The target was a bacterial ESAT-6-like protein with this sequence: MAVYNIDTKILRNEANDLNKTKADLFKILNQIKELVARIPRCWDDDVAVEFKKRFDGLSDDFQNYDKILGDYVVKTNEIADEYDKANADAKNQLSDLLSDIK

The starting design was an 80-residue minibinder of three helices: FDDRFADWMRFIIRELRRRRGGDDDVDRLVRLIERLLDNFKKLDRRLSKIPPIDGNDDARELMETANANITQTEAMRESA

Folding the sequences together gives this model.
């Protein structure tokens, strides 16, 4: 009895959406990094210094996330692949059975 | 905790506009920070929709570590 009646289309869509959200986040972080590096020195008060420091820490944390989230996407797609293979095998076996039965 | 991170980023946006309002680079930075906040919320929701899978325990553990780091940063801000 199949324990998971999961639509692999839903799994692949969530993995794809996660991967796109990850990619968009890194684009935004890189754009902020480039812009902060170009802001004039007259923006050199305590708030700007604290923002730069916390932003750098957040960016470093997210570099560690990139590998983990990427692995999560890959593993989710691998599970969907295994489920699709099992469904295809069952479908072929059913087709063969129906051809034999009259 | 997610609300406190958003409140901190809104505070930064307000300070940037107060100090340098009307600067094209400052306005662009404010828009990027707002998009960053939206993307964090999307990322969190996306992760909660994927069912737990045995091969994904490491990803869940590191997300919990990252969330703890964010909470720790906000607690330090309140202590100051």
């Amino acid at each position: 009895m199949a324990v998971y009646n999961i639509d692999t289309k839903i799994l692949r869509n969530e993995a794809n959406d996660l991967n796109k959200t990850k990619a968009d986040l890194f684009k935004i972080l890189n754009q902020i990094k480039e812009l902060v590096a170009r802001i004039p020195r007259c923006w050199d008060d305590d708030v700007a210094v604290e923002f730069k420091k916390r932003f750098d820490g957040l960016s470093d944390d997210f570099q560690n996330y990139d590998k983990i989230l990427g692995d999560y996407v890959v593993k989710t797609n691998e599970i969907a692949d295994e489920y699709d293979k099992a469904n295809a095998d069952a479908k072929n076996q059913l087709s063969d059975l129906l051809s034999d039965i009259k | 905790f997610d609300d406190r991170f958003a409140d901190w980023m809104r505070f930064i946006i307000r300070e940037l506009r107060r100090r340098r309002g009307g600067d094209d680079d400052v306005d662009r930075l404010v828009r990027l920070i707002e998009r960053l906040l939206d993307n964090f919320k999307k990322l969190d929701r996306r992760l909660s929709k994927i069912p737990p899978i045995d091969g994904n325990d490491d990803a869940r553990e590191l997300m919990e570590t990252a969330n703890a780091n964010i909470t720790q940063t906000e607690a330090m801000r309140e202590s100051a």

The site was a long, largely hydrophobic surface on the target's helices. Binder helix 1 lay against target Trp43, Val47, Phe51 and Leu58. Helix 2 ran along target Leu18, Leu25, Ile28, Ile32 and Leu35, and helix 3 made lighter contact near target Ile68 and Tyr72. All structures and effects on binding described here were predicted by computer, not measured in a laboratory. Every mutation was made in the binder.

Leu62 to Trp with Ala66 to Tyr was computed to be neutral, so the starting design remained the running best. The indole met target Tyr65 where the leucine had met target Ile68, while position 66 lost its faint contact with target Tyr65.

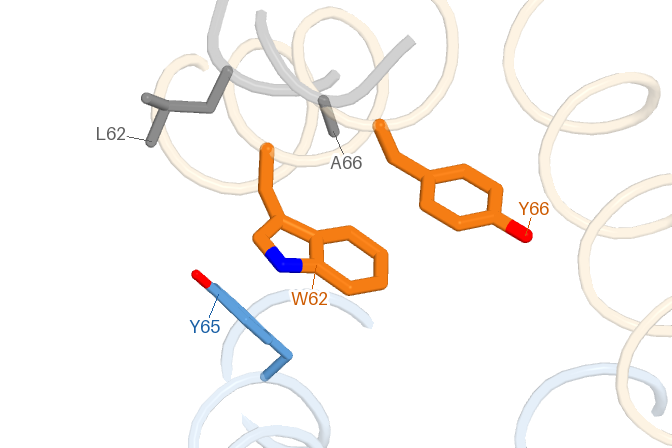
Binder Leu62 to Trp and Ala66 to Tyr are shown near target Tyr65, with old side chains gray, new ones orange and target residues blue. Throughout, dashed lines are the polar contacts of just the one model drawn; the description keeps to bonds found in a majority of the models.

Phe1 to Met was computed to be favorable and was carried forward. Neither residue touched the target steadily. Elsewhere, binder Ile70 gained target Leu58 and binder Leu36 lost target Leu25, an exchange that did not clearly explain the result.

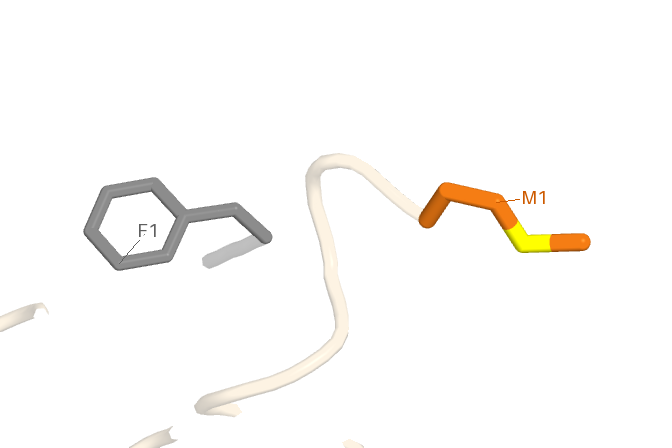
Binder Phe1 to Met is shown with no target residue close enough to draw.

The mutant combining Leu29 to Arg, Asp58 to Glu and Gln72 to Val was computed to be strongly unfavorable, and it could not be placed reliably on the target. Binder Leu29 had nestled among target Ile32, Leu35, Val36 and Trp43, binder Gln72 had touched target Arg54, and binder Asp58 had no stable partner. Putting a charge into the hydrophobic pocket was the likeliest cause, though it was not tested alone.

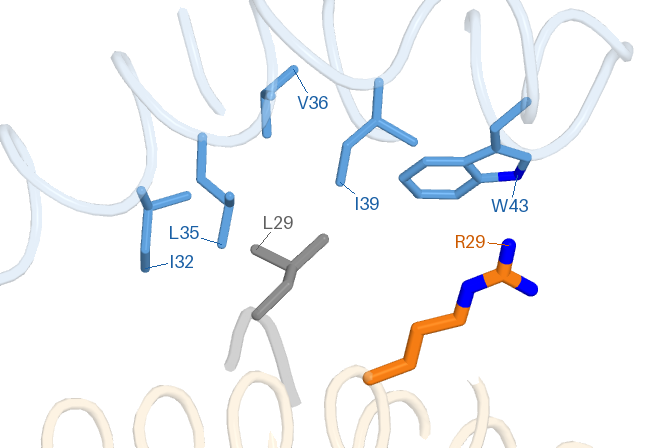
Binder Leu29 to Arg is overlaid on the earlier pose, beside target Ile32, Leu35, Val36, Ile39 and Trp43.

Leu62 to Phe with Gln72 to His made no appreciable computed difference and was not kept. Position 62 lost target Asn64, Tyr65 and Ile68, and position 72 lost target Arg54, suggesting that these helix 3 contacts had contributed little.

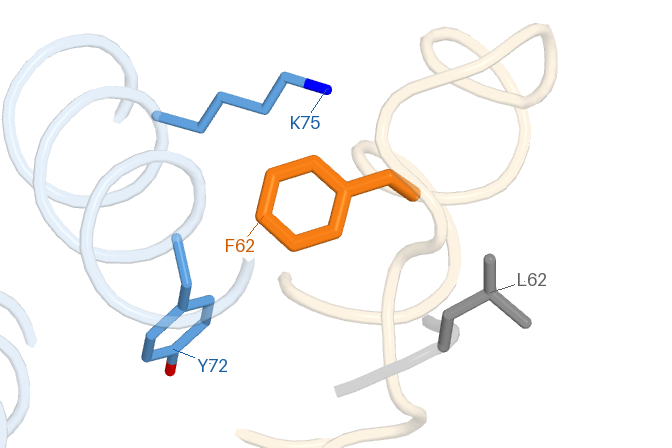
Binder Leu62 to Phe appears with target Tyr72 and Lys75.

Together, Leu47 to Ile, Asn56 to Ser and Asn69 to Asp were computed to be neutral and were set aside. The isoleucine only grazed target Leu18 and Leu69, and the serine target Tyr72, where their predecessors had sat firmly. Position 69 traded a hydrogen bond to target Asp61 for a like charge beside it. The contacts did not explain why this was tolerated.

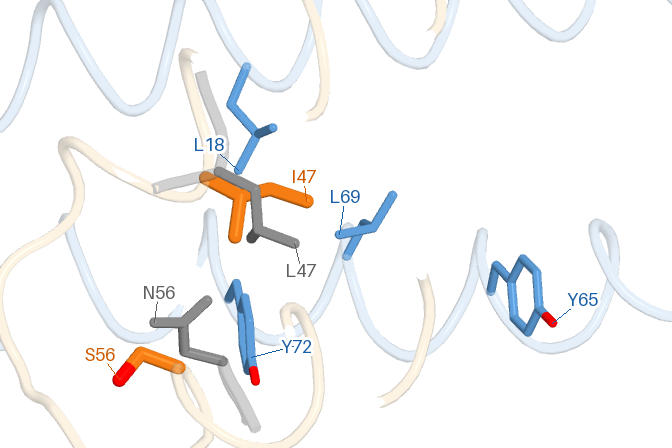
Binder Leu47 to Ile and Asn56 to Ser are drawn with target Leu18, Tyr65, Leu69 and Tyr72.

For Met63 to Gln, the computed effect was negligible, and the running best stood. The methionine's contact with target Tyr65 disappeared, perhaps offset by gains elsewhere, such as binder Met9 against target Phe51.

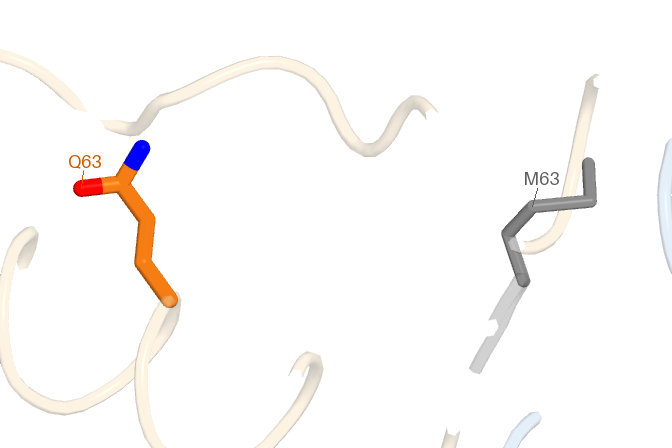
Binder Met63 to Gln appears without any target residue near enough to draw.

Trp8 to Asn, Asn39 to Thr and Asp57 to Glu were jointly computed to be favorable, giving a new running best. The tryptophan had rested on target Phe51 and Arg54, whereas the smaller asparagine hydrogen-bonded to that arginine and touched target Leu58. Position 39 kept target Leu25 and exchanged target Ile28 for Asp24, while position 57 stayed off the interface. Binder Arg4 also gained a salt bridge to target Asp61. No single mutation could be credited.

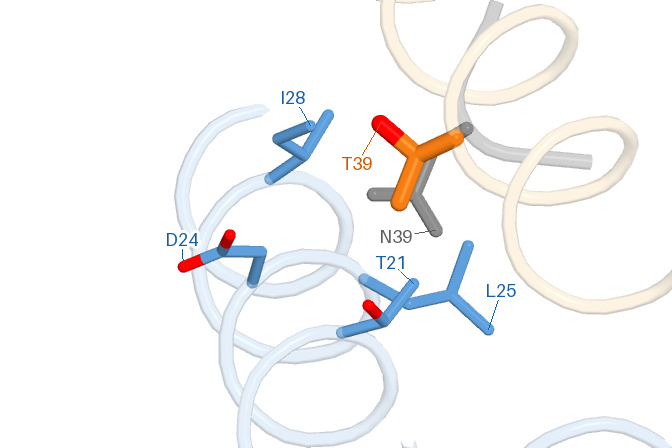
Binder Asn39 to Thr is shown with target Thr21, Asp24, Leu25 and Ile28.

Pro51 to Val was computed to be unfavorable. The proline had only brushed target Leu11 and Tyr72, and the valine settled against that tyrosine. However, the binder shifted, and its Phe11 lost target Glu50 and Phe51. A local gain seemed to have cost packing at the far end of the site.

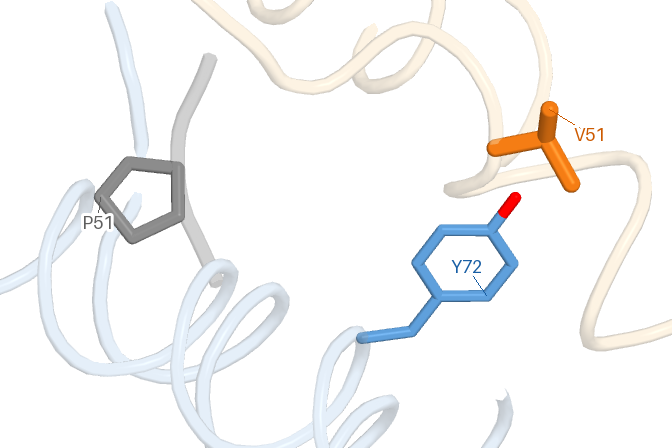
Binder Pro51 to Val is drawn beside target Tyr72.

Ile50 to Leu was computed to be neutral and was not adopted. Both isomers lay against target Glu14 and Tyr72, as their similar size and hydrophobicity would suggest.

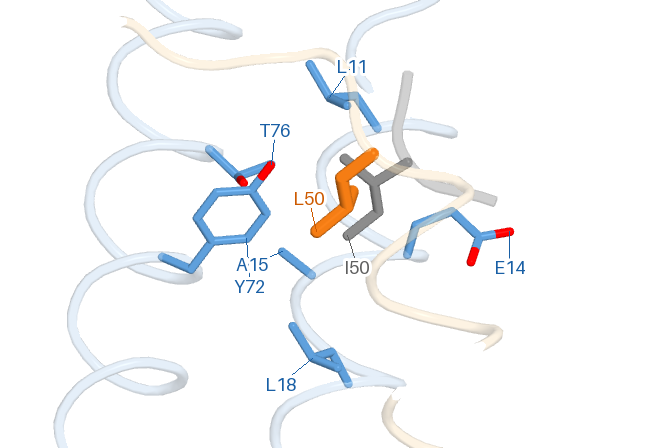
Binder Ile50 to Leu appears among target Leu11, Glu14, Ala15, Leu18, Tyr72 and Thr76.

With Arg19 to Lys, Leu36 to Phe and Ile50 to Lys, the computed effect was unfavorable. Position 19 left target Trp43 for a salt bridge with target Asp46, and position 36 exchanged target Ile32 for Leu58. The lysine at 50 scarcely reached target Glu14 and Tyr72. The pose moved and helix 1 lost contacts, possibly because the larger ring at 36 fitted the center of the interface less well.

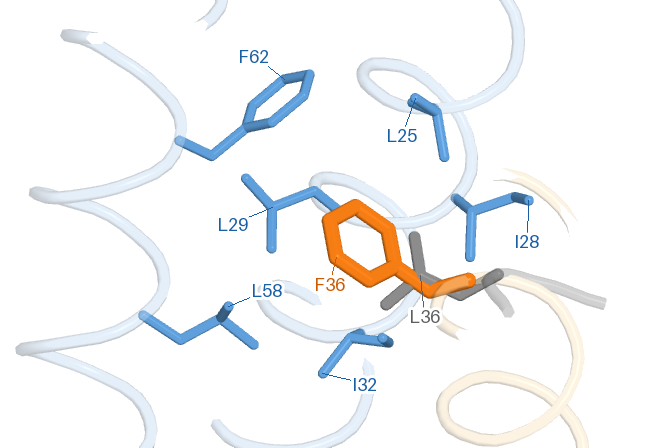
Binder Leu36 to Phe is shown among target Leu25, Ile28, Leu29, Ile32, Leu58 and Phe62.

Asp7 to Glu with Leu62 to Tyr was computed to be favorable, and both were kept. Either acid at position 7 merely skimmed target Arg54. The tyrosine retained the leucine's contact with target Ile68, added target Tyr65 and hydrogen-bonded to target Asn64. Binder Met1 now lay against target Asp61, Phe62 and Tyr65. Since the mutants with Trp or Phe at 62 had been neutral, the hydroxyl may have mattered, although no mutant isolated it.

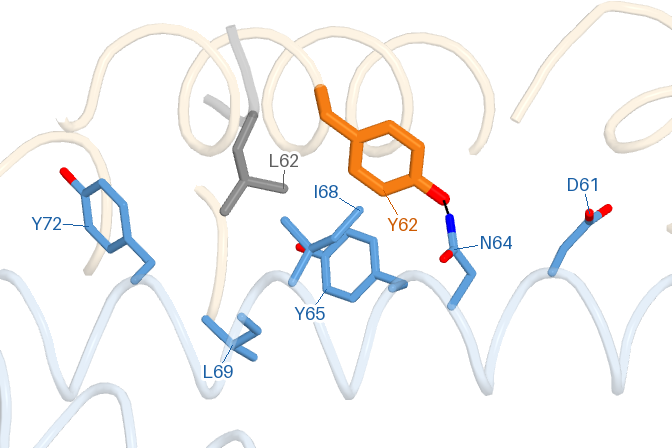
Binder Leu62 to Tyr is drawn with target residues including Asn64, Tyr65 and Ile68.

The combination of Asp44 to Asn, Ile50 to Leu and Pro51 to Val was computed to be favorable and became the running best. The aspartate had made no lasting contact, but the uncharged amide hydrogen-bonded to target Tyr65. Binder Leu50 added target Ala15, and binder Val51 leaned on target Tyr72. Singly, on an earlier design, the leucine had been neutral and the valine unfavorable, so the gain may have come from the asparagine or from the changed context.

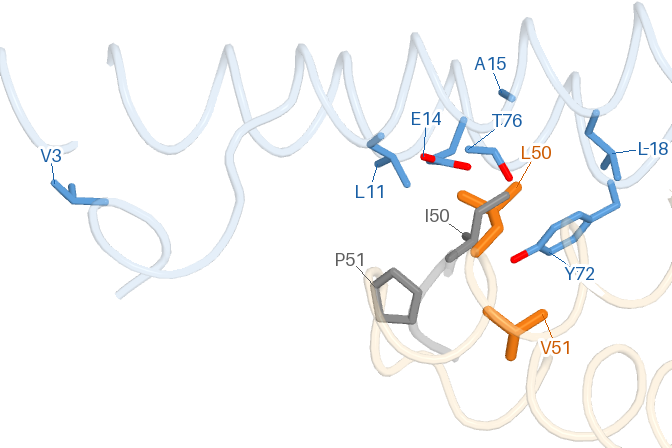
Binder Ile50 to Leu and Pro51 to Val appear with target residues including Leu11, Glu14, Ala15 and Tyr72.

Asn8 to Phe was computed to be strongly unfavorable. The ring reached target Glu50 and Phe51 but gave up the hydrogen bond to target Arg54 and the contact with target Leu58. Binder Met1 also lost target Asp61 and Tyr65. Together with the earlier replacement of tryptophan, this suggested that position 8 suited a small polar side chain better than an aromatic one.

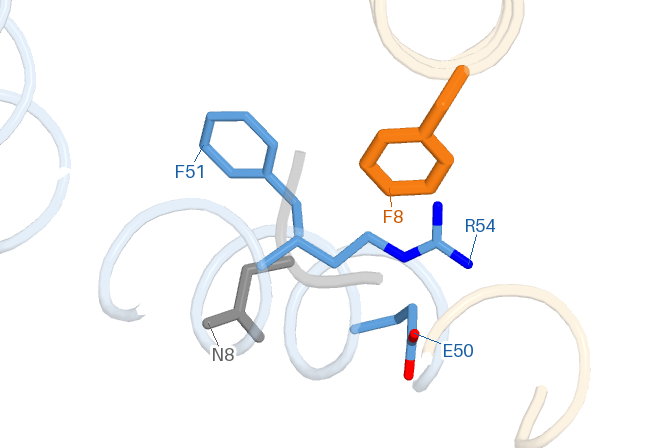
Binder Asn8 to Phe is shown against target Glu50, Phe51 and Arg54.

For Phe5 to Tyr, Glu7 to Asn and Tyr62 to Phe, the computed outcome was highly unfavorable. Position 5 kept target Leu58 but lost target Asp61 and Phe62, and position 7 no longer grazed target Arg54. The ring at 62 moved from target Ile68 and Tyr72 to target Tyr65 and Leu69, and binder Met1 came away. Adding a hydroxyl at 5 or removing one at 62 were both plausible causes.

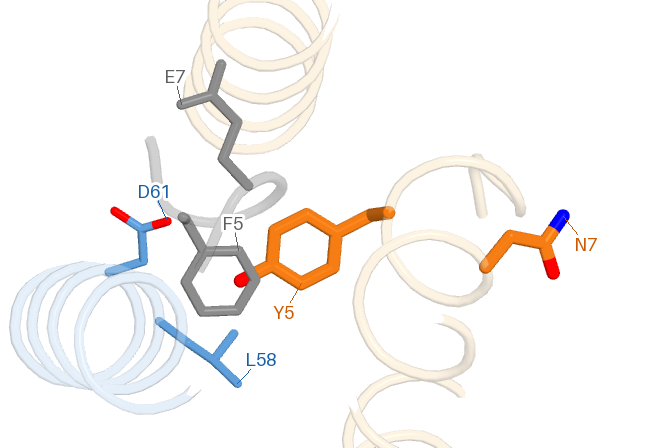
Binder Phe5 to Tyr and Glu7 to Asn are drawn with target Leu58 and Asp61.

The mutant carrying Glu7 to Thr, Asp25 to Glu and Ala66 to Pro was computed to be very unfavorable. Position 25 kept its salt bridge to target Arg38 but lost target Leu35, and the faint contacts at 7 and 66 vanished. Proline lacks a backbone amide hydrogen and may have disturbed helix 3, though its effect could not be separated from the others.

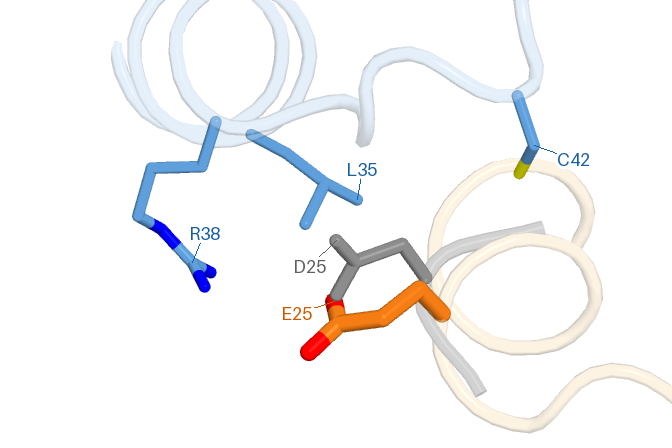
Binder Asp25 to Glu appears with target Leu35, Arg38 and Cys42.

Ala59 to Met, Ala66 to Val and Arg77 to Val were together computed to be unfavorable. The methionine reached target Ile68 and Tyr72, where alanine had only brushed the tyrosine, and neither valine engaged the target. Binder Met9, Ile33 and Thr39 lost target Phe62, Ile32 and Ile28, respectively, which may have outweighed the gains.

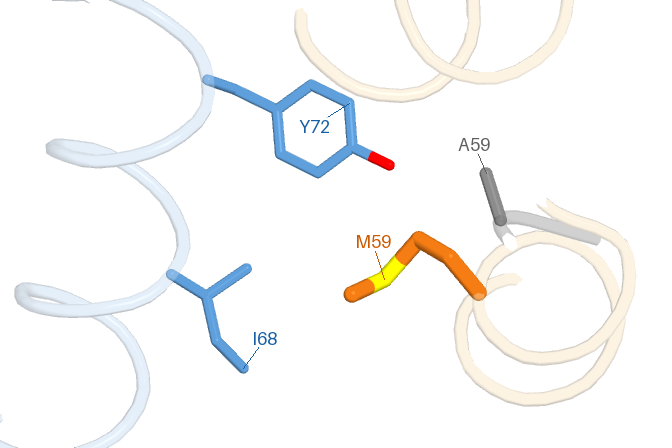
Binder Ala59 to Met is shown beside target Ile68 and Tyr72.

Combining Glu7 to Asn, Arg19 to Glu and Leu43 to Ile was computed to be strongly unfavorable. Position 7 lost its slight contact with target Arg54, position 19 lost target Trp43, and position 43 exchanged target Lys22 for Leu25. Repulsion between the new glutamate and target Asp45 and Asp46, earlier partners of position 19, was one possible reason.

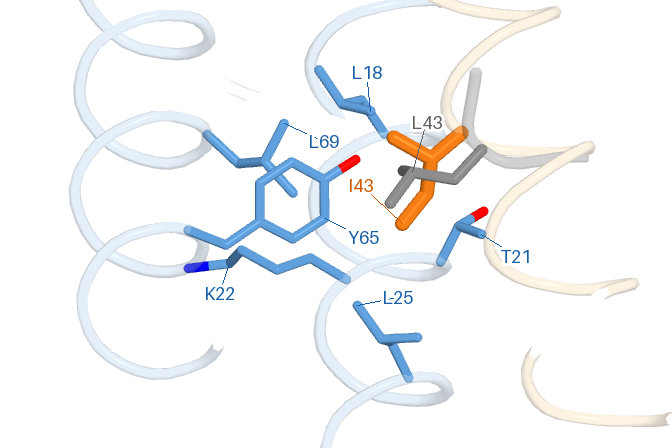
Binder Leu43 to Ile is drawn among target Leu18, Thr21, Lys22, Leu25, Tyr65 and Leu69.

The overall best design carried Phe1 to Met, Asp7 to Glu, Trp8 to Asn, Asn39 to Thr, Asp44 to Asn, Ile50 to Leu, Pro51 to Val, Asp57 to Glu and Leu62 to Tyr. It was computed to be far more favorable than the start, with a confidently predicted interface.

Its sequence was: MDDRFAENMRFIIRELRRRRGGDDDVDRLVRLIERLLDTFKKLNRRLSKLVPIDGNEDAREYMETANANITQTEAMRESA

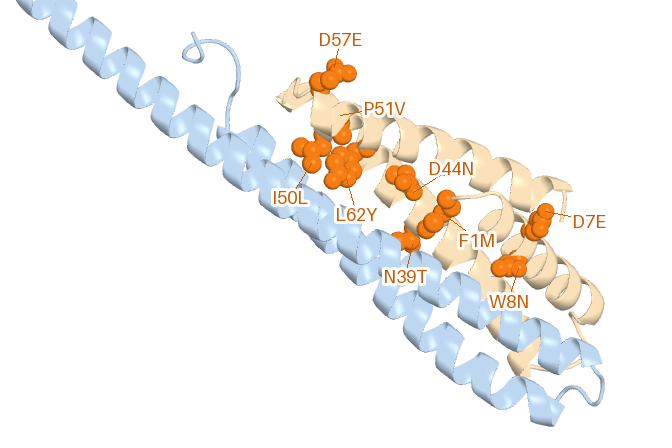
The whole final complex is shown with the target pale blue, the binder pale orange and the side chains that differ from the start as orange spheres.

The predictions favored a binder whose first two helices presented a continuous hydrophobic face. Binder Leu29, Leu32, Leu36, Phe40, Leu43 and Leu47 followed the target's aliphatic stripe from Leu35 to Leu18, with an aliphatic residue at binder position 50 meeting target Tyr72. Binder Met1, Phe5 and Met9 gathered around target Phe62, and binder Phe11, Ile12 and Leu16 around target Phe51.

Around this face, the predictions favored polar partners, most clearly a small amide at binder position 8 for target Arg54. An amide at binder 44 for target Tyr65 and a tyrosine at binder 62 near target Ile68 were supported only by combined mutations, and that tyrosine's hydrogen bond to target Asn64 did not persist in the final design. The predictions argued against an aromatic ring at binder position 8 and, less certainly, against charge at 29 or 50, an acid at 19, extra bulk at 5 or 36, and proline within helix 3.